User: The target is a DUF1311 domain-containing protein from Rhodobacterales: MKGLWAVLLLIVPMPAVAQEWDCTDFAALPQQGINACLAEEYARVDAELNAVYQSVLADAQGAMPDLIRTAQRAWIPFRDAACEAEAEFMRGAPAEAALRLSCLIRLTETRTDELGYLDHGE

The starting nanobody is: EVQLVESGGGLVQAGGSLRLSCVASGISLSFFPTAWYRQPPGNERDWVATIVGQSPKYADSVKGRFTVSRDNAKNTLYLQMNSLEPEDTATYYCWDMRFRIWGQGTLVTVSS

Here is the predicted structure of the unmutated complex.
Amino acid sequence: MKGLWAVLLLIVPMPAVAQEWDCTDFAALPQQGINACLAEEYARVDAELNAVYQSVLADAQGAMPDLIRTAQRAWIPFRDAACEAEAEFMRGAPAEAALRLSCLIRLTETRTDELGYLDHGE
Amino acid sequence: EVQLVESGGGLVQAGGSLRLSCVASGISLSFFPTAWYRQPPGNERDWVATIVGQSPKYADSVKGRFTVSRDNAKNTLYLQMNSLEPEDTATYYCWDMRFRIWGQGTLVTVSS
Repeated sequence: MKGLWAVLLLIVPMPAVAQEWDCTDFAALPQQGINACLAEEYARVDAELNAVYQSVLADAQGAMPDLIRTAQRAWIPFRDAACEAEAEFMRGAPAEAALRLSCLIRLTETRTDELGYLDHGE
Repeated sequence: EVQLVESGGGLVQAGGSLRLSCVASGISLSFFPTAWYRQPPGNERDWVATIVGQSPKYADSVKGRFTVSRDNAKNTLYLQMNSLEPEDTATYYCWDMRFRIWGQGTLVTVSS
């Protein structure tokens, strides 16, 4: 009995070589570099939000953990929808991503501060 | 029309302070990274400070002496400059990321 072996050639895309951008001087960057630098900044502020969120949850007692989780679950879709609305000003343009990322950074930093009021230095 | 207008420059003695303002019209500064740059006489324009969201970042040469802030209600970016040195003498510009535009600049002269 001859088994037909279908060899699935998985085209594994090579990771694009990340171009190093100097994220200190935004005015010197092309739009692609601005977008990359803002994505890096968003990753940093998102990680800080998650760290503060977990710290606040760990210290919270009584009904607070459920209230905080409920508030965060409502906040995430709000953040995404608000930033889609802001990005609409530049729909289809290369700067659309920069608008969305700038909004995400702003709202995420604000949320981190708000959650910090629920945590006394943890 | 989108416009950035800097003000607050002038002549100041070393060790002194100035506060620069950049008033935006036709664009909200709260939505985009905004920055201060400076061009010393006869030199290239150098980055001074950027605010992304609520997070300021500074060039090493000004860290601890300069503070960038934004007043969203007045649509104004500020640069508070303390402990000024003669090397801070430059024309100072604000820059907007959304339209990649510059203000007209305001001259700061720090004398010995």

Where is the site?

Expert: It is mostly helical, spanning target Phe26 to Arg44 and Glu86 to Asp113, beside loop residues Thr24 and Asp25. Numbering is sequential along each chain, including the nanobody. All structures and outcomes here are predicted, not measured.

User: The start has no reliable pose, so its Gly53 (CDR2) and Arg100 (CDR3) have no assignable contacts. Does G53A/R100Q improve predicted affinity?

Expert: Yes, and this becomes the best design so far. Ala53 rests against target Arg106, and Gln100 hydrogen-bonds to target Gln31. Alanine may steady its loop, but either swap could be responsible.

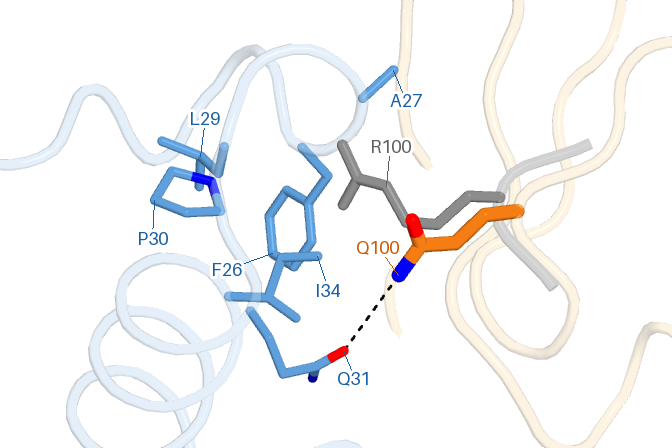
R100Q near target Gln31 and Ile34, with the old side chain gray, the new one orange and target residues blue. Each close-up shows one of several predicted models, with close polar atoms joined by dashes; a bond that most other predictions lack is treated as absent in the text.

User: Binder Gln54 makes a backbone hydrogen bond to target Glu109, while Gln100 holds target Gln31. Is Q54L/Q100Y predicted to outperform the best design so far?

Expert: No, it is on par and is set aside. Leu54 keeps that bond, which needs no particular side chain. Tyr100 bonds to the target backbone at Leu29 and Gln31 and meets Ile34, without evident benefit.

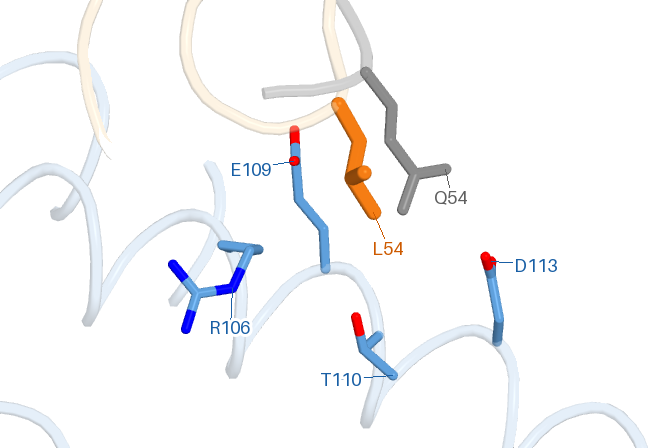
Q54L beside target Glu109 and Thr110.

User: In CDR1, Phe31 lies against target Arg106. How does F31L compare?

Expert: Predicted affinity is about equal, so it is not adopted. Leu31 only grazes target Ser102, suggesting the ring's contact is dispensable.

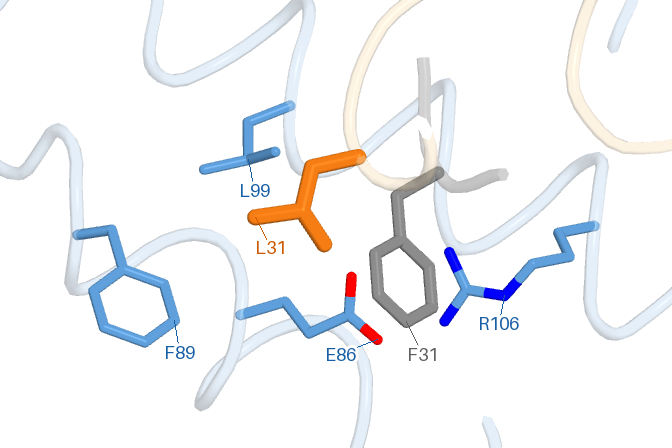
F31L near target Leu99 and Arg106.

User: Does F31N/M97L improve affinity? It replaces that ring and CDR3's Met97, which contacts target Ile34 and Ala98.

Expert: No, the prediction is level. Asn31 still meets target Arg106, and Leu97 touches target Phe26 and Ile34, apparently trading one hydrophobic fit for another.

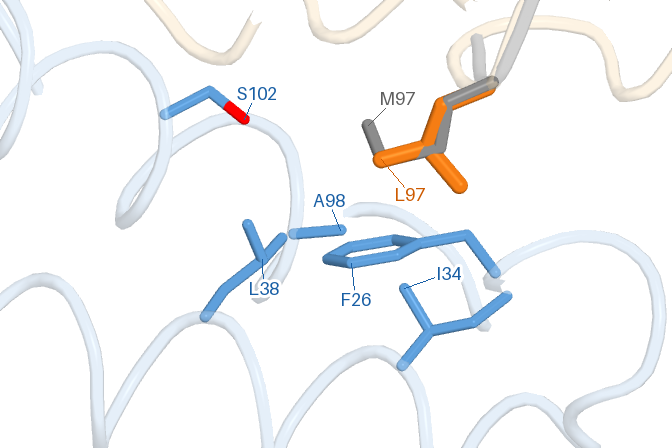
M97L among target Phe26, Ile34 and Ala98.

User: F31W/Q100T changes the binder residues touching target Arg106 and Gln31. Does it come out ahead?

Expert: No, predicted binding is on par. Trp31 reaches target Phe89 and Leu99, with a backbone hydrogen bond to Ser102, while Thr100 makes no lasting contact. Gain and loss may cancel, or neither may matter much.

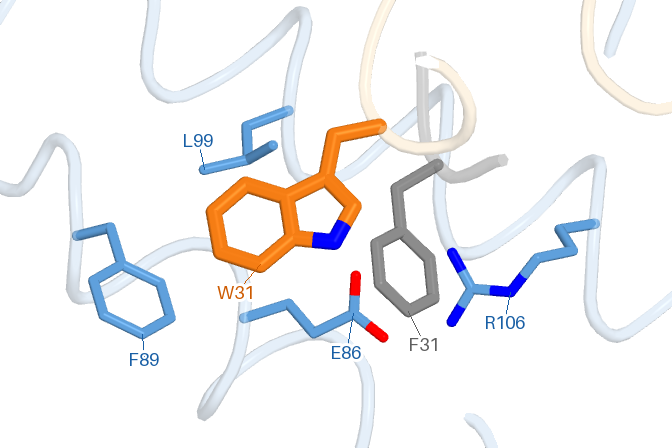
F31W near target Phe89 and Leu99.

User: Binder Phe31 sits against target Arg106, and Val52, in CDR2, against target Ile105. How does F31D/V52T compare?

Expert: It falls far short in the prediction, with no reliable pose. Threonine puts a hydroxyl into a hydrophobic contact, and aspartate may be repelled by target Glu86. Either could explain the drop.

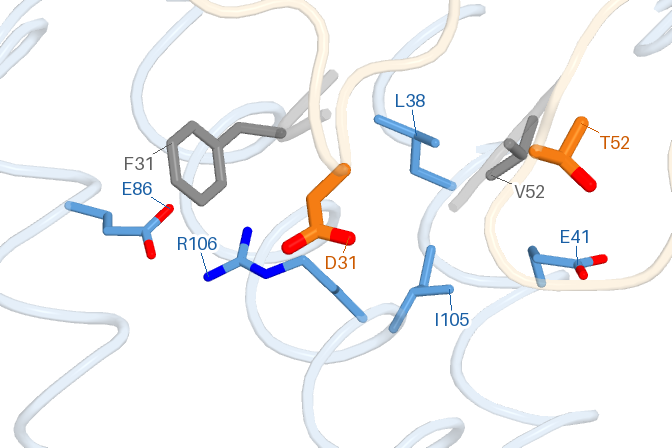
F31D/V52T laid onto the earlier design's pose, near target Glu86, Ile105 and Arg106.

User: Starting from those same two contacts, does F31L/V52I improve affinity?

Expert: Yes, it is predicted to, and becomes the best design so far. Ile52 spans target Phe26, Glu41 and Ile105, while Leu31 makes only glancing contacts. The Gln100 hydrogen bond disappears. Since F31L alone is neutral, the gain probably comes from isoleucine's extra carbon filling space.

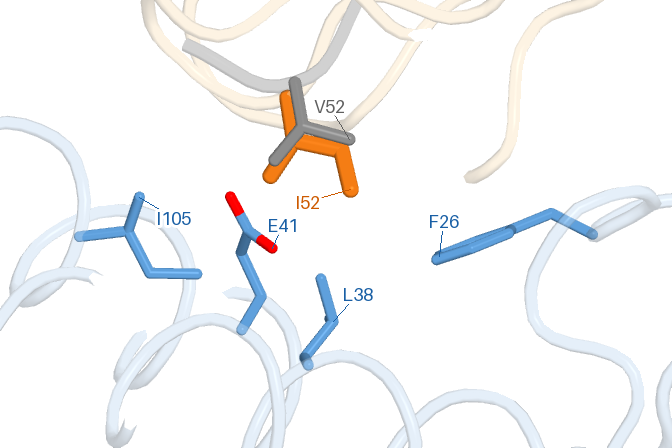
V52I among target Phe26, Glu41 and Ile105.

User: Binder Leu31 now skims target Glu86, Leu99 and Ser102, and Pro33 leans on target Phe26. Does L31G/P33Y outperform this design?

Expert: No, it is predicted to underperform. Gly31 grazes target Ser102 and Arg106, Tyr33 finds no steady partner, and binder Ile52 loses target Phe26. Adding glycine and removing proline may both loosen CDR1.

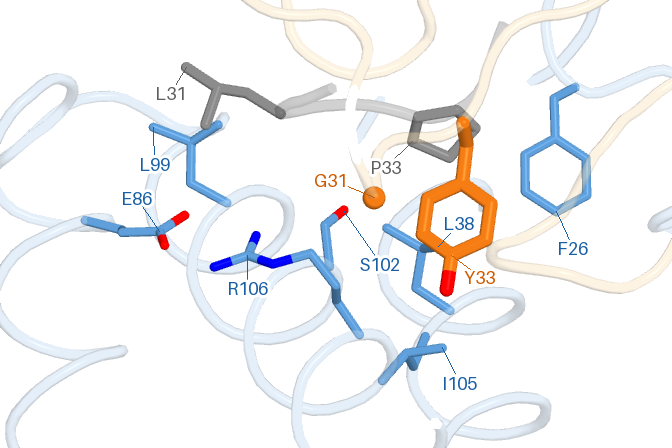
L31G/P33Y near target Phe26, Leu38 and Ser102.

User: How does L31V/F32V compare? Beside the lightly engaged Leu31, binder Phe32 covers target Ala98 and Leu99.

Expert: It closely matches in predicted affinity and is not kept. Both valines only brush the target, but binder Met97 and Arg98 pick up target Ala98 and Leu99, perhaps compensating.

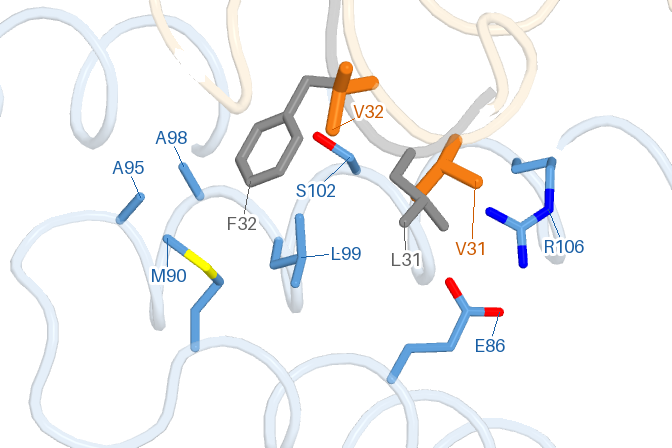
L31V/F32V near target Ala98, Leu99 and Ser102.

User: Does L31F/I52A improve affinity? It replaces glancing Leu31 along with Ile52, which touches target Phe26, Glu41 and Ile105.

Expert: No, predicted affinity is far poorer. Phe31 returns to target Arg106, but Ala52 holds nothing steadily, and binder Ala53 and Gln54 lose contacts with target Ile105 and Glu109. Phenylalanine and leucine perform alike at 31 in the earlier comparison, so shrinking residue 52 is the likely cause.

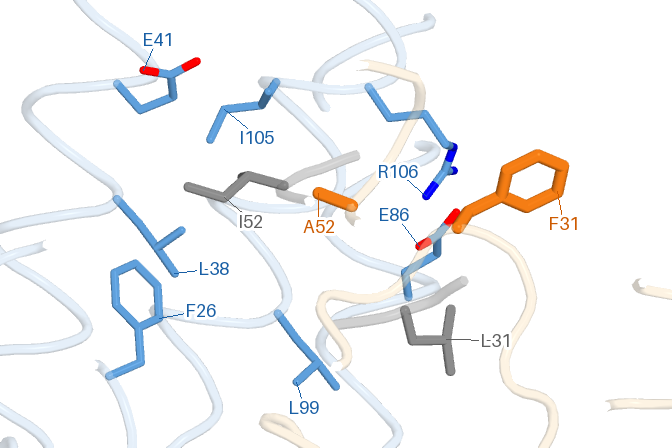
L31F/I52A near target Phe26, Ile105 and Arg106.

User: I52L alone changes the side chain touching target Phe26, Glu41 and Ile105. Does it beat the best design so far?

Expert: No, it is predicted to underperform. Leu52 keeps the first two partners, but both it and binder Ala53 lose target Ile105. The isomers are equal in size, so isoleucine's branch near the backbone probably fits better.

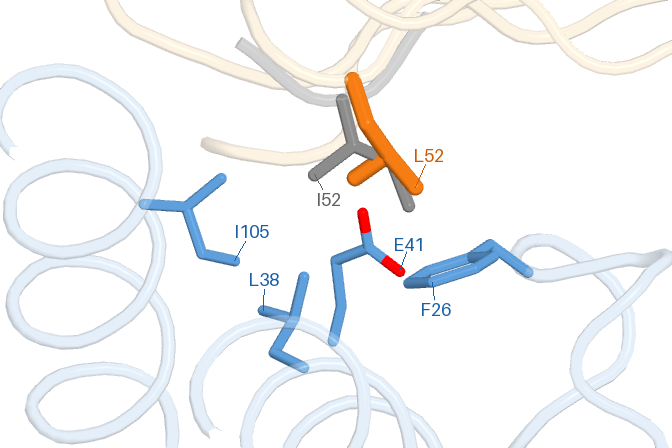
I52L among target Phe26, Glu41 and Ile105.

User: Binder Pro33 touches target Phe26, and Trp95, in CDR3, touches target Phe26 and Ala27. How does P33L/W95F compare?

Expert: It falls short in predicted affinity. Phe95 keeps both partners and Leu33 meets target Leu38 and Ser102, but the pose shifts, separating binder Ile52 from target Ile105. Both variants lacking Pro33 fare worse, hinting that it shapes the loop, though each carries another swap.

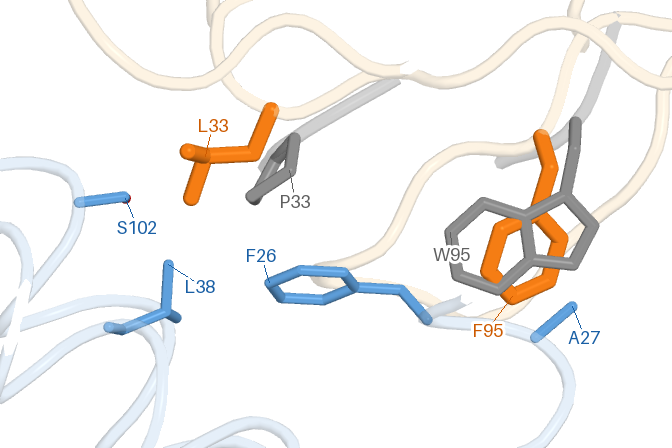
P33L/W95F near target Phe26, Ala27 and Leu38.

User: CDR1's Ser30 just brushes target Arg106. Does S30P improve affinity?

Expert: No, the prediction is about equal. Pro30 is just as loosely engaged, suggesting this position is peripheral.

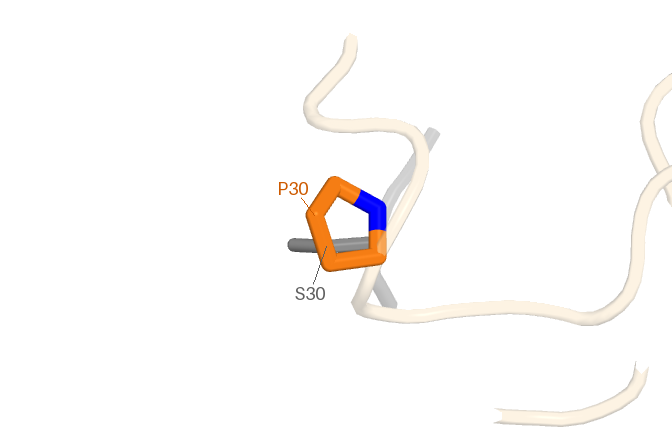
S30P, with no target residue close enough to draw.

User: In CDR3, Arg98 makes only slight contact with target Met90. Does R98I outperform the best design so far?

Expert: Yes, by a wide predicted margin, and it takes over that place. Ile98 nestles against target Met90, Ala98 and Leu99, a hydrophobic patch that probably suits it better than a flexible, charged arginine. Binder Leu31 and Tyr37 also gain hydrogen bonds, to target Ser102 and the Phe26 backbone respectively.

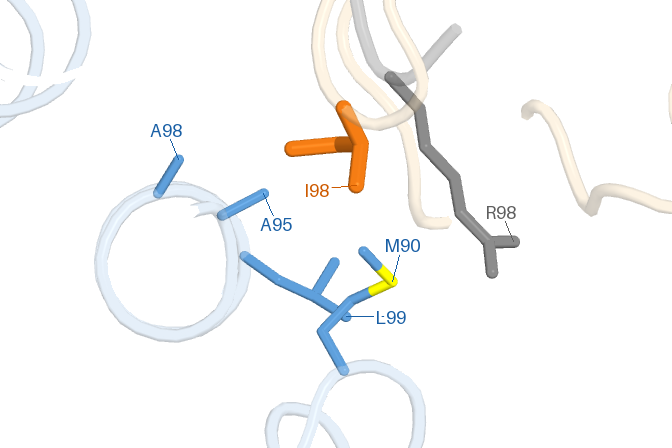
R98I among target Met90, Ala98 and Leu99.

User: Binder Gln54 now hydrogen-bonds to target Thr110 and lies against target Glu109, keeping its backbone bond there. How does Q54S compare?

Expert: Predicted affinity matches closely, so Gln54 stays. Ser54 retains the backbone bond and exchanges the Thr110 bond for another to Glu109. As with leucine, the backbone seems to matter more than the side chain.

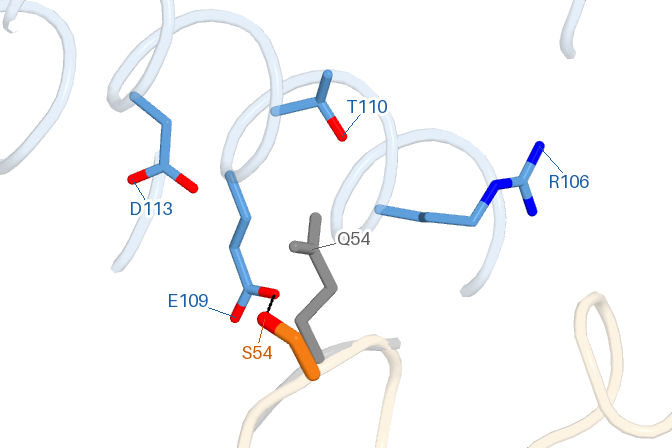
Q54S beside target Glu109 and Thr110.

User: Binder Ser30 still only skims target Arg106. Does S30R improve affinity?

Expert: No, it is predicted to be about equal. Arg30 likewise hardly engages the target, consistent with an exposed position.

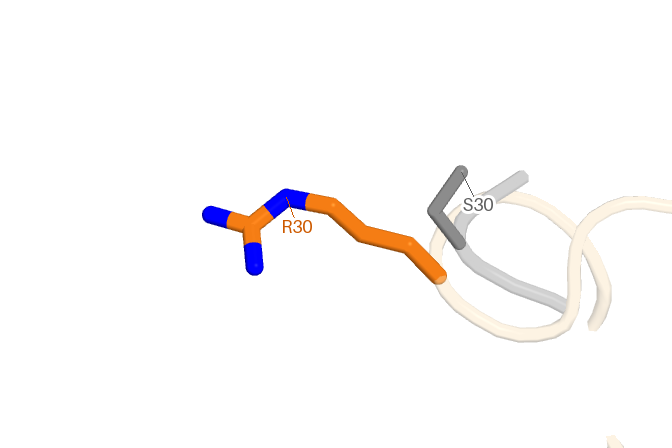
S30R, with no target residue near enough to show.

User: Which design is best overall?

Expert: The one carrying F31L/V52I/G53A/R98I/R100Q, with a confident modelled interface and far better predicted binding than the start: EVQLVESGGGLVQAGGSLRLSCVASGISLSLFPTAWYRQPPGNERDWVATIIAQSPKYADSVKGRFTVSRDNAKNTLYLQMNSLEPEDTATYYCWDMIFQIWGQGTLVTVSS

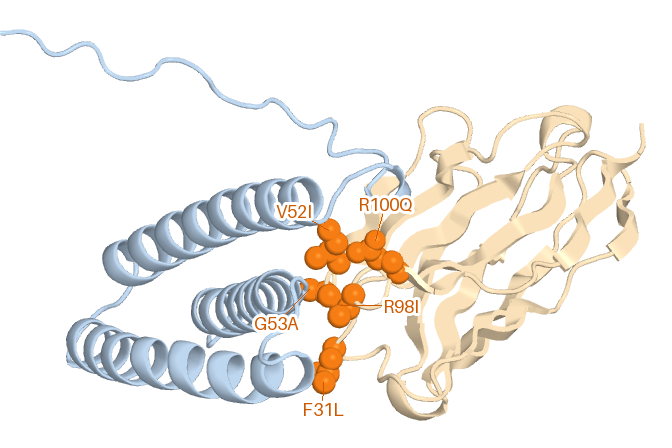
The final complex, with the target pale blue, the binder pale orange and side chains that differ from the start as orange spheres.

User: What does this target want from a binder?

Expert: The predictions favor well-fitted hydrophobic side chains at two binder positions: isoleucine at 52, against target Phe26, Leu38 and Ile105, and isoleucine at 98, against target Met90, Ala98 and Leu99. They also support keeping Ala53 with Gln100, and Pro33 with Trp95, though none of these is changed alone.

Around that core, the binder's framework residues Tyr37 and Trp47 hold the target stretch from Thr24 to Ala27, CDR2 hydrogen-bonds to target Glu109, and binder Lys57 forms a salt bridge with target Glu41. Tyr37, Trp47 and Lys57 are never varied, so their importance is uncertain.

Binder positions 30, 31, 54 and 100 tolerate varied side chains. The predictions argue against arginine at 98 and leucine at 52 and, less certainly because the swaps come in pairs, against a small or polar residue at 52, aspartate or glycine at 31, and replacing Pro33.